We started from a nanobody designed against the double-stranded RNA-binding domain of Ribonuclease 3 from Listeria monocytogenes serotype 4b.

Starting nanobody: EVQLLESGGGEVQPGGSLRLSCAASGFTFSLYALSWYRQAPGKQREWVSTIYKSGFALYAESVKGRFTISRDNAKNTLYLQMSSLRAEDTAVYYCARLAKGIHYSTRPEDYDVWGQGTLVTVKP

Target domain: DYKTQLQEIVQRDRDVLIEYDILGETGPAHNKAFDAQVIVNGQVLGKGSGRTKKQAEQSAAQFAINQLTH

Backbone model:
């Protein structure tokens, strides 16, 4: 699970704060997409989208992992 | 021999700008994340900024919006563009290489190569 993986990566700093925000939703009622971002120590590390809020947060976490590892 | 060598320090008036460089040799520069640290006299080393292999950059809150980290992999060089300098920015600035296998850290012990430093003095 990408949210767990990101937490393990960033928590080498013991007091790291990880936050997820739902930025909004888009699309028609039958095909909603949610947008999310992940913030680590006050800085946006990733953004993503998905059909549910949880999926959007996982996408944001995956983006952040890629930024830190690639 | 693995080496990092900083340059570009000097004296500057408040509100001024400087560009620091860090020349890397003896390792494959493009495979590492790199950071700038600074140390004022009598204080602990303070993390300033990290740039990742992708070019993604993170900044300490105290420098966000004023400093820009960048890298030129073709020249094996790390840069720090400093703007709107303040007296509290006076310090010796060091570049450092994040140890392989560590993907995120501001802890100095997670950095395995350090330069000798370059002095930045912002006049009162």
């Amino acid at each position: 699970d990408y949210k767990t993986q990101l937490q393990e990566i960033v928590q080498r700093d013991r007091d790291v704060l990880i936050e997820y925000d739902i930025l909004g939703e888009t699309g028609p009622a039958h095909n909603k997409a949610f947008d999310a971002q992940v913030i680590v120590n006050g800085q946006v590390l990733g953004k993503g989208s998905g059909r549910t809020k949880k999926q959007a947060e996982q996408s944001a976490a995956q983006f952040a992992i890629n930024q830190l590892t690639h | 021999e693995v080496q990092l060598l900083e340059s570009g320090g000097g004296e500057v008036q408040p509100g001024g700008s400087l560009r620091l460089s860090c020349a890397a040799s003896g390792f494959t520069f493009s495979l590492y994340a790199l950071s700038w640290y600074r140390q004022a006299p009598g204080k602990q080393r303070e993390w300033v900024s990290t740039i990742y292999k992708s070019g993604f950059a993170l900044y300490a809150e105290s420098v966000k919006g004023r400093f820009t980290i960048s890298r030129d992999n073709a020249k094996n060089t790390l840069y720090l563009q400093m703007s709107s300098l303040r007296a509290e920015d006076t310090a010796v600035y060091y570049c450092a290489r994040l140890a392989k296998g560590i993907h995120y850290s501001t802890r100095p012990e997670d950095y395995d190569v350090w330069g000798q430093g370059t002095l930045v003095t912002v006049k009162p």

Every structure and binding effect here was predicted, and nothing was measured. Residues are numbered sequentially along each chain, without an antibody scheme.

The nanobody sat on the target through two loops. In CDR2, Tyr52, Phe56 and Leu58 covered a patch formed by the target's Gln43, Leu45, Gln67 and Leu68, while Lys53 and Ser54 met its terminal His70. In CDR3, Tyr104 lay against the target's Ile9, Val10, Asp13 and Leu68, and nearby binder residues reached the target's Arg12, Asp13 and Thr69. Each mutant was made from the best design so far, which we will call the template.

## Mutant 1: L58T and D110Y

The binder's Leu58 rested on the target's Gln43 and Leu45, and its Asp110 formed a salt bridge with the target's Arg12. With L58T and D110Y together, predicted affinity decreased. Thr58 kept Gln43 but lost Leu45, and Tyr110 only grazed Arg12 and Asp13. Hydrogen bonds to the target backbone at Arg12 and His70 also disappeared. Either mutation could have been responsible.

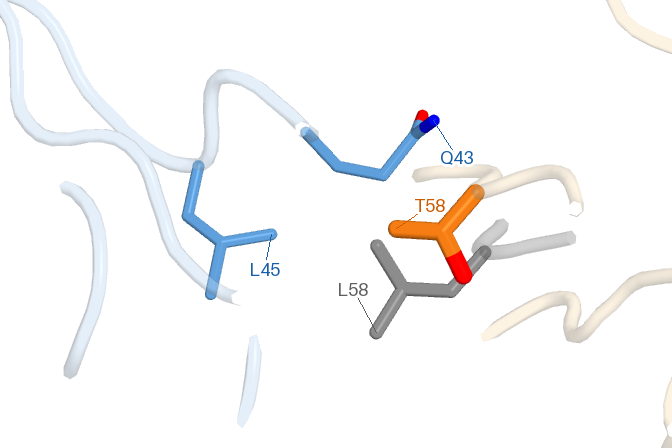
L58T beside the target's Gln43 and Leu45, with the old side chain gray, the new one orange and target residues blue. Here and below, any dashes link polar atoms that lie close in one sampled model; some don't hold up in repeat predictions, and the text doesn't count them.

## Mutant 2: Y59H

Y59H replaced a tyrosine whose backbone hydrogen-bonded to the target's Gln43. Predicted affinity was essentially unchanged, so the template stayed. His59 made the same bond, probably because a backbone contact asks little of the side chain, although the binder's Ser54 lost its bond to His70.

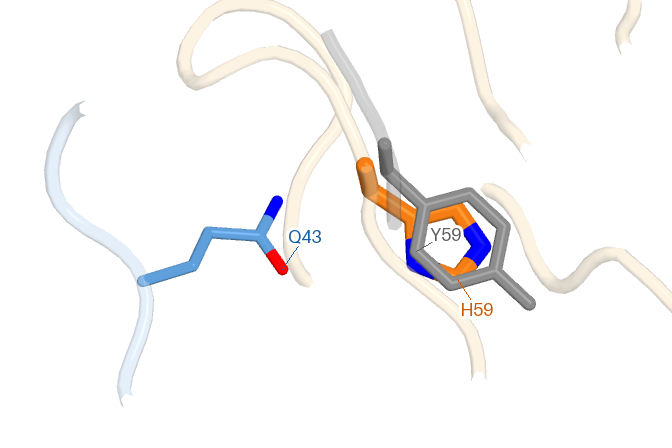
Y59H next to the target's Gln43.

## Mutant 3: Y52R

Next, Y52R put arginine where tyrosine had leaned on the target's Leu68. This was computed to be strongly unfavorable. The nanobody could no longer be placed reliably, leaving no contacts to inspect. A flexible, charged side chain was presumably a poor substitute for a ring against leucine.

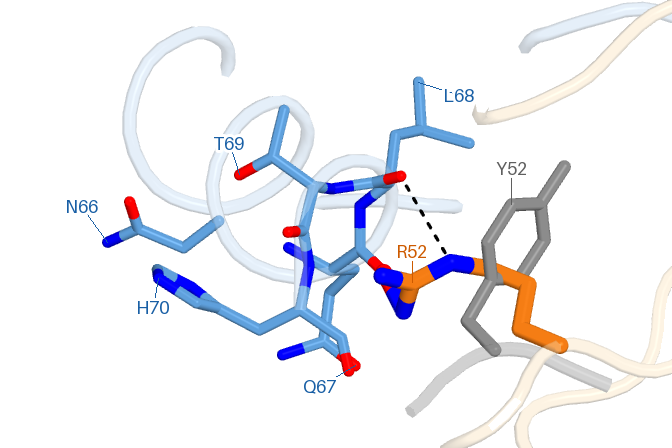
Y52R with the target's stretch from Asn66 to His70.

## Mutant 4: K53S

The binder's Lys53 lay against the target's His70, and K53S shortened it. The mutation was computed to be about neutral and was not kept. Ser53 hardly reached His70, and CDR3 gave up some contact with the target's Asp13, suggesting that neither interaction was critical.

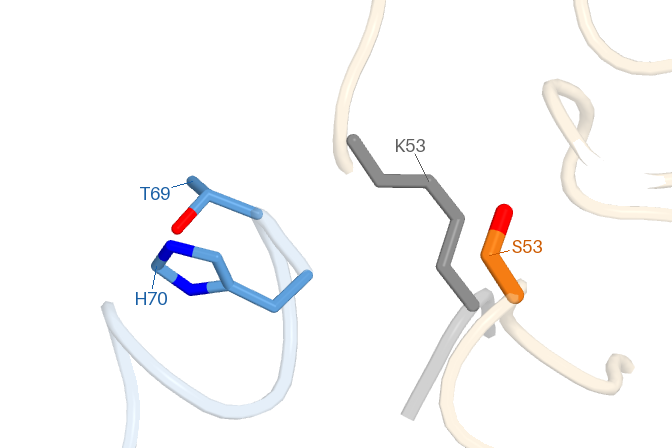
K53S near the target's Thr69 and His70.

## Mutant 5: K53P and H103Y

K53P changed that same lysine beside His70, while H103Y replaced a histidine resting on the target's Thr69. Predicted affinity increased, and this mutant became the template.

Pro53 still met His70, and Tyr103 extended across the target's Ile9 and Leu68 as well as Thr69. The target's Asp13 traded its contacts with the binder's Tyr104 and Thr106 for a salt bridge with Arg107. Wider hydrophobic coverage by the larger ring is a plausible explanation, but neither mutation was tried alone.

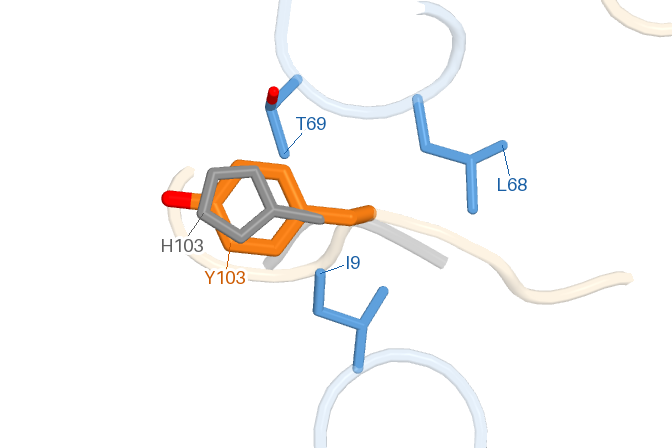
H103Y with the target's Ile9, Leu68 and Thr69.

## Mutant 6: S54N and I102Q

The binder's Ser54 shared a backbone hydrogen bond with the target's His70, and its Ile102 lay along the target's Arg12. Combining S54N with I102Q was computed to be unfavorable. Asn54 touched His70 and hydrogen-bonded to the target's Gln67, but Gln102 found no lasting partner. The binder also lost its Asp110 salt bridge and the contact of Tyr103 with Leu68. A loosened CDR3 may have been the cost, though the two mutations could not be separated.

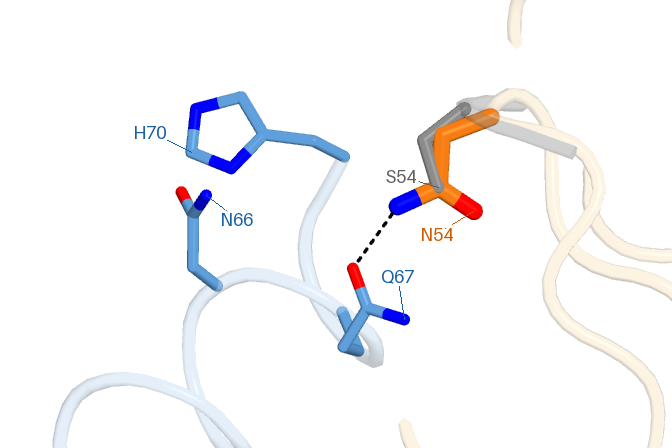
S54N among the target's Asn66, Gln67 and His70.

## Mutant 7: D110S

D110S removed the binder's carboxylate that paired with the target's Arg12. Predicted affinity held about level, and the template kept its aspartate. Ser110 had no stable contact, the binder's Ile102 left Arg12, and its Arg107 lost the salt bridge to Asp13. New hydrogen bonds to Asp13, from the binder's Ser105 and Thr106 backbone, may have compensated. The Arg12 salt bridge thus looked dispensable.

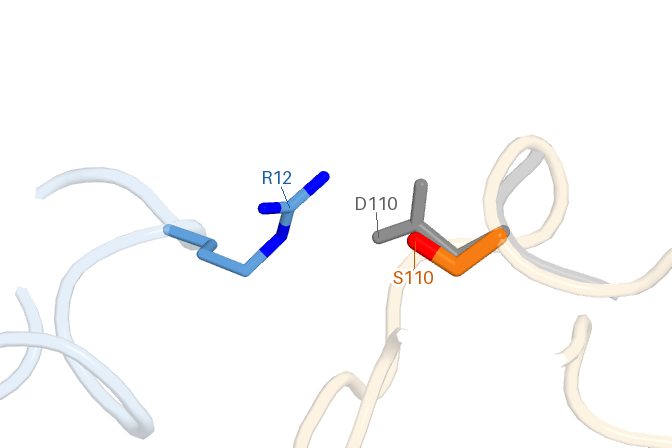
D110S opposite the target's Arg12.

## Mutant 8: T106M

In the template, Thr106 no longer had a consistent partner on the target. T106M was computed to be favorable and was carried forward. Met106 only brushed the target's Gln43, but the binder's Tyr104 gained contact with the target's Leu45. The benefit may therefore have been indirect, with the loop settling differently over the hydrophobic surface.

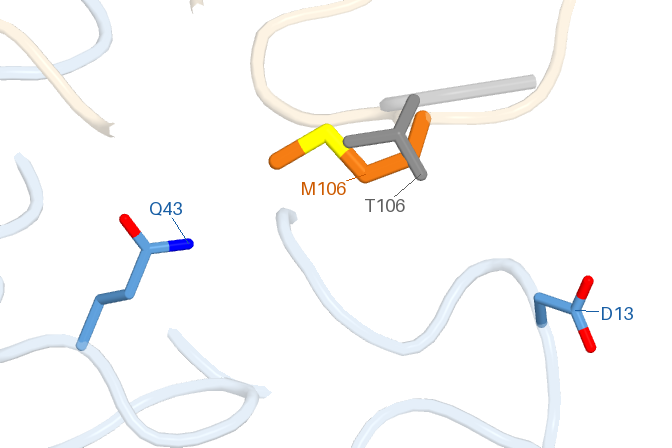
T106M with the target's Asp13 and Gln43.

## Mutant 9: F56Y and Y104P

The binder's Phe56 covered the target's Leu45 and Gln67, while its Tyr104 now sat among the target's Val10, Val16, Val40, Leu45 and Leu68. With F56Y and Y104P, predicted affinity decreased sharply, and no dependable binding arrangement emerged. Proline would remove a well-surrounded ring and constrain the loop, making it the likelier cause, but the added hydroxyl at position 56 may also have mattered.

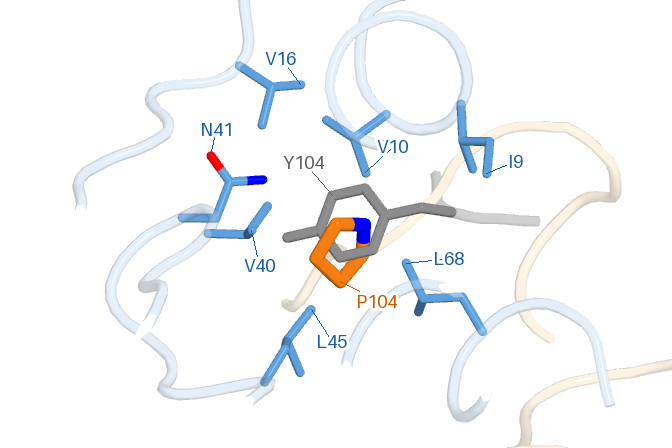
Y104P amid the target's Ile9, Val10, Val16, Val40, Asn41, Leu45 and Leu68.

## Mutant 10: Y52I

Y52I returned to the tyrosine on the target's Leu68, this time with a branched hydrophobic replacement. The result was a large decrease in predicted affinity, with the nanobody's position left uncertain. Since arginine and isoleucine both fared badly, the site probably depended on tyrosine's shape or reach, and hydrophobicity alone was not enough.

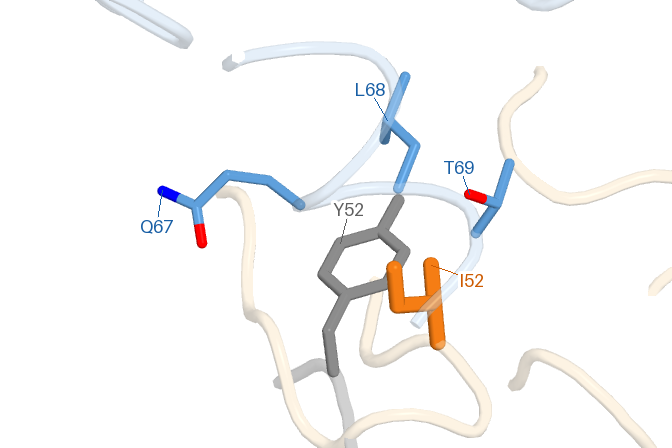
Y52I beside the target's Gln67, Leu68 and Thr69.

## Mutant 11: F56D

F56D exchanged the ring over the target's Leu45 and Gln67 for a short acid. It was computed to be highly unfavorable, and the modelled complex was too uncertain to interpret. Aspartate would likely sacrifice nonpolar contact and pay to shed its water beside a leucine.

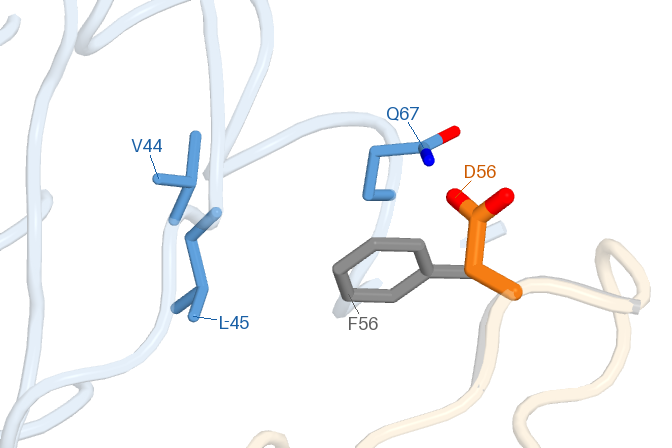
F56D laid onto the template's pose, with the target's Val44, Leu45 and Gln67.

## Mutant 12: I102Y

The binder's Ile102 rested against the target's Arg12, and I102Y enlarged it. Predicted affinity decreased. Tyr102 still met Arg12, which gained a hydrogen bond from the binder's Gly101 backbone but lost its salt bridge with Asp110. Because D110S had shed that bridge at no evident cost, these contacts did not fully explain the result.

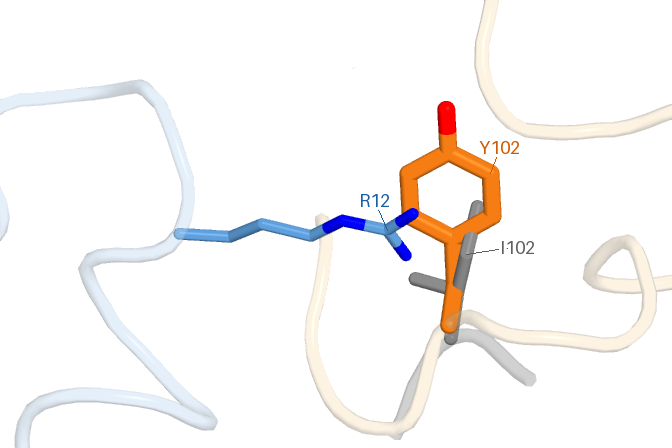
I102Y alongside the target's Arg12.

## Mutant 13: S54T

By now, the binder's Ser54 only skimmed the target's Gln67 and His70. Adding a methyl group through S54T left predicted affinity about the same. Thr54 sat more fully against His70, apparently to little effect, and serine stayed in the template.

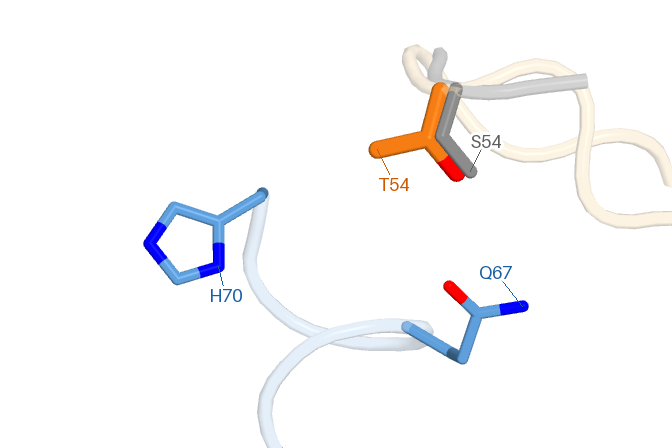
S54T near the target's Gln67 and His70.

## Mutant 14: S54Y

S54Y placed a much larger side chain at that same light contact with Gln67 and His70. It was computed to be roughly neutral and was not adopted. Tyr54 lay against His70, and their backbones hydrogen-bonded. The end of the target chain seemed to offer room for bulk without rewarding it.

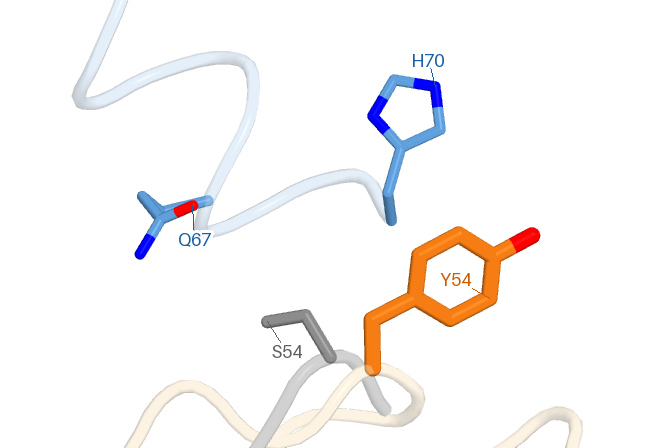
S54Y with the target's Gln67 and His70.

## Mutant 15: S54I and Y104D

S54I altered that serine again, while Y104D replaced the ring nestled among the target's Val10, Val16, Val40, Leu45 and Leu68. Predicted affinity decreased greatly, and no trustworthy placement was found. Position 54 had tolerated threonine and tyrosine, so suspicion fell mainly on the charge facing a hydrophobic cluster, although Y104D was never tried alone.

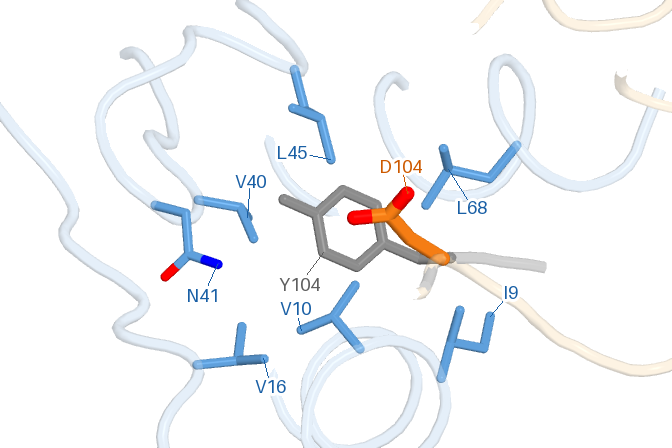
Y104D laid onto the template's pose, with the target's Ile9, Val10, Val16, Val40, Asn41, Leu45 and Leu68.

## Mutant 16: F56L

F56L swapped the phenylalanine on the target's Leu45 and Gln67 for a smaller nonpolar residue. Predicted affinity increased, and the mutation was kept. Leu56 preserved both contacts, while the binder's Ser54 settled against Gln67 and hydrogen-bonded to its backbone. Leucine may have let CDR2 sit closer while supplying the hydrophobic surface that aspartate lacked.

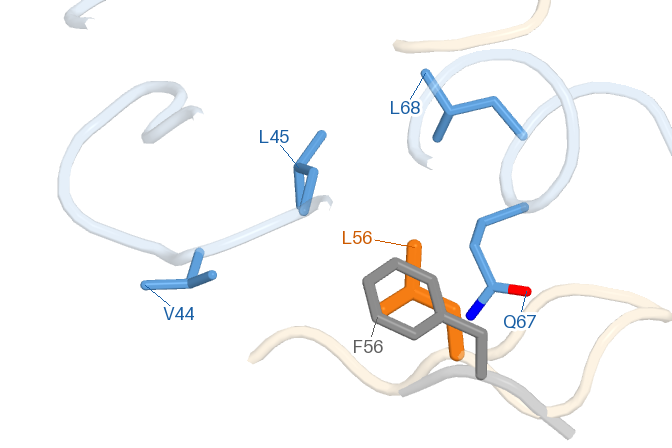
F56L among the target's Val44, Leu45, Gln67 and Leu68.

## The final design and what the target wanted

Mutant 16 was the best design overall, carrying K53P, F56L, H103Y and T106M. Its predicted affinity was far above that of the starting nanobody, and its interface was modelled with confidence.

Final nanobody: EVQLLESGGGEVQPGGSLRLSCAASGFTFSLYALSWYRQAPGKQREWVSTIYPSGLALYAESVKGRFTISRDNAKNTLYLQMSSLRAEDTAVYYCARLAKGIYYSMRPEDYDVWGQGTLVTVKP

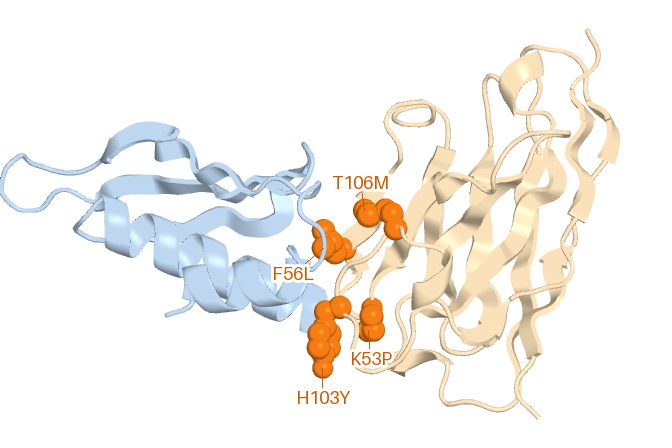
The whole final complex, with the target pale blue, the binder pale orange and side chains that differ from the start as orange spheres.

The predictions favored a binder that covered the target's hydrophobic surface with well-fitted side chains. In CDR2, that meant tyrosine at 52 against the target's Leu68, and a nonpolar residue at 56 against Leu45 and Gln67, with leucine preferred to phenylalanine. In CDR3, it meant tyrosine at 104 over the target's Val10, Val16, Val40 and Leu45, and tyrosine at 103 on Leu68 and Thr69, the latter arriving together with Pro53. The evidence for both CDR3 tyrosines came from double mutants. Methionine at 106 helped, perhaps by positioning its loop.

The polar edges were more forgiving. Single mutations at binder positions 53, 54, 59 and 110 changed predicted affinity little, even when a salt bridge was lost. Isoleucine remained the preferred residue at 102, and leucine the safer choice at 58, though it was changed only in a pair. Above all, the predictions argued against replacing Tyr52 or Tyr104, and against putting charged side chains onto the target's leucines and valines.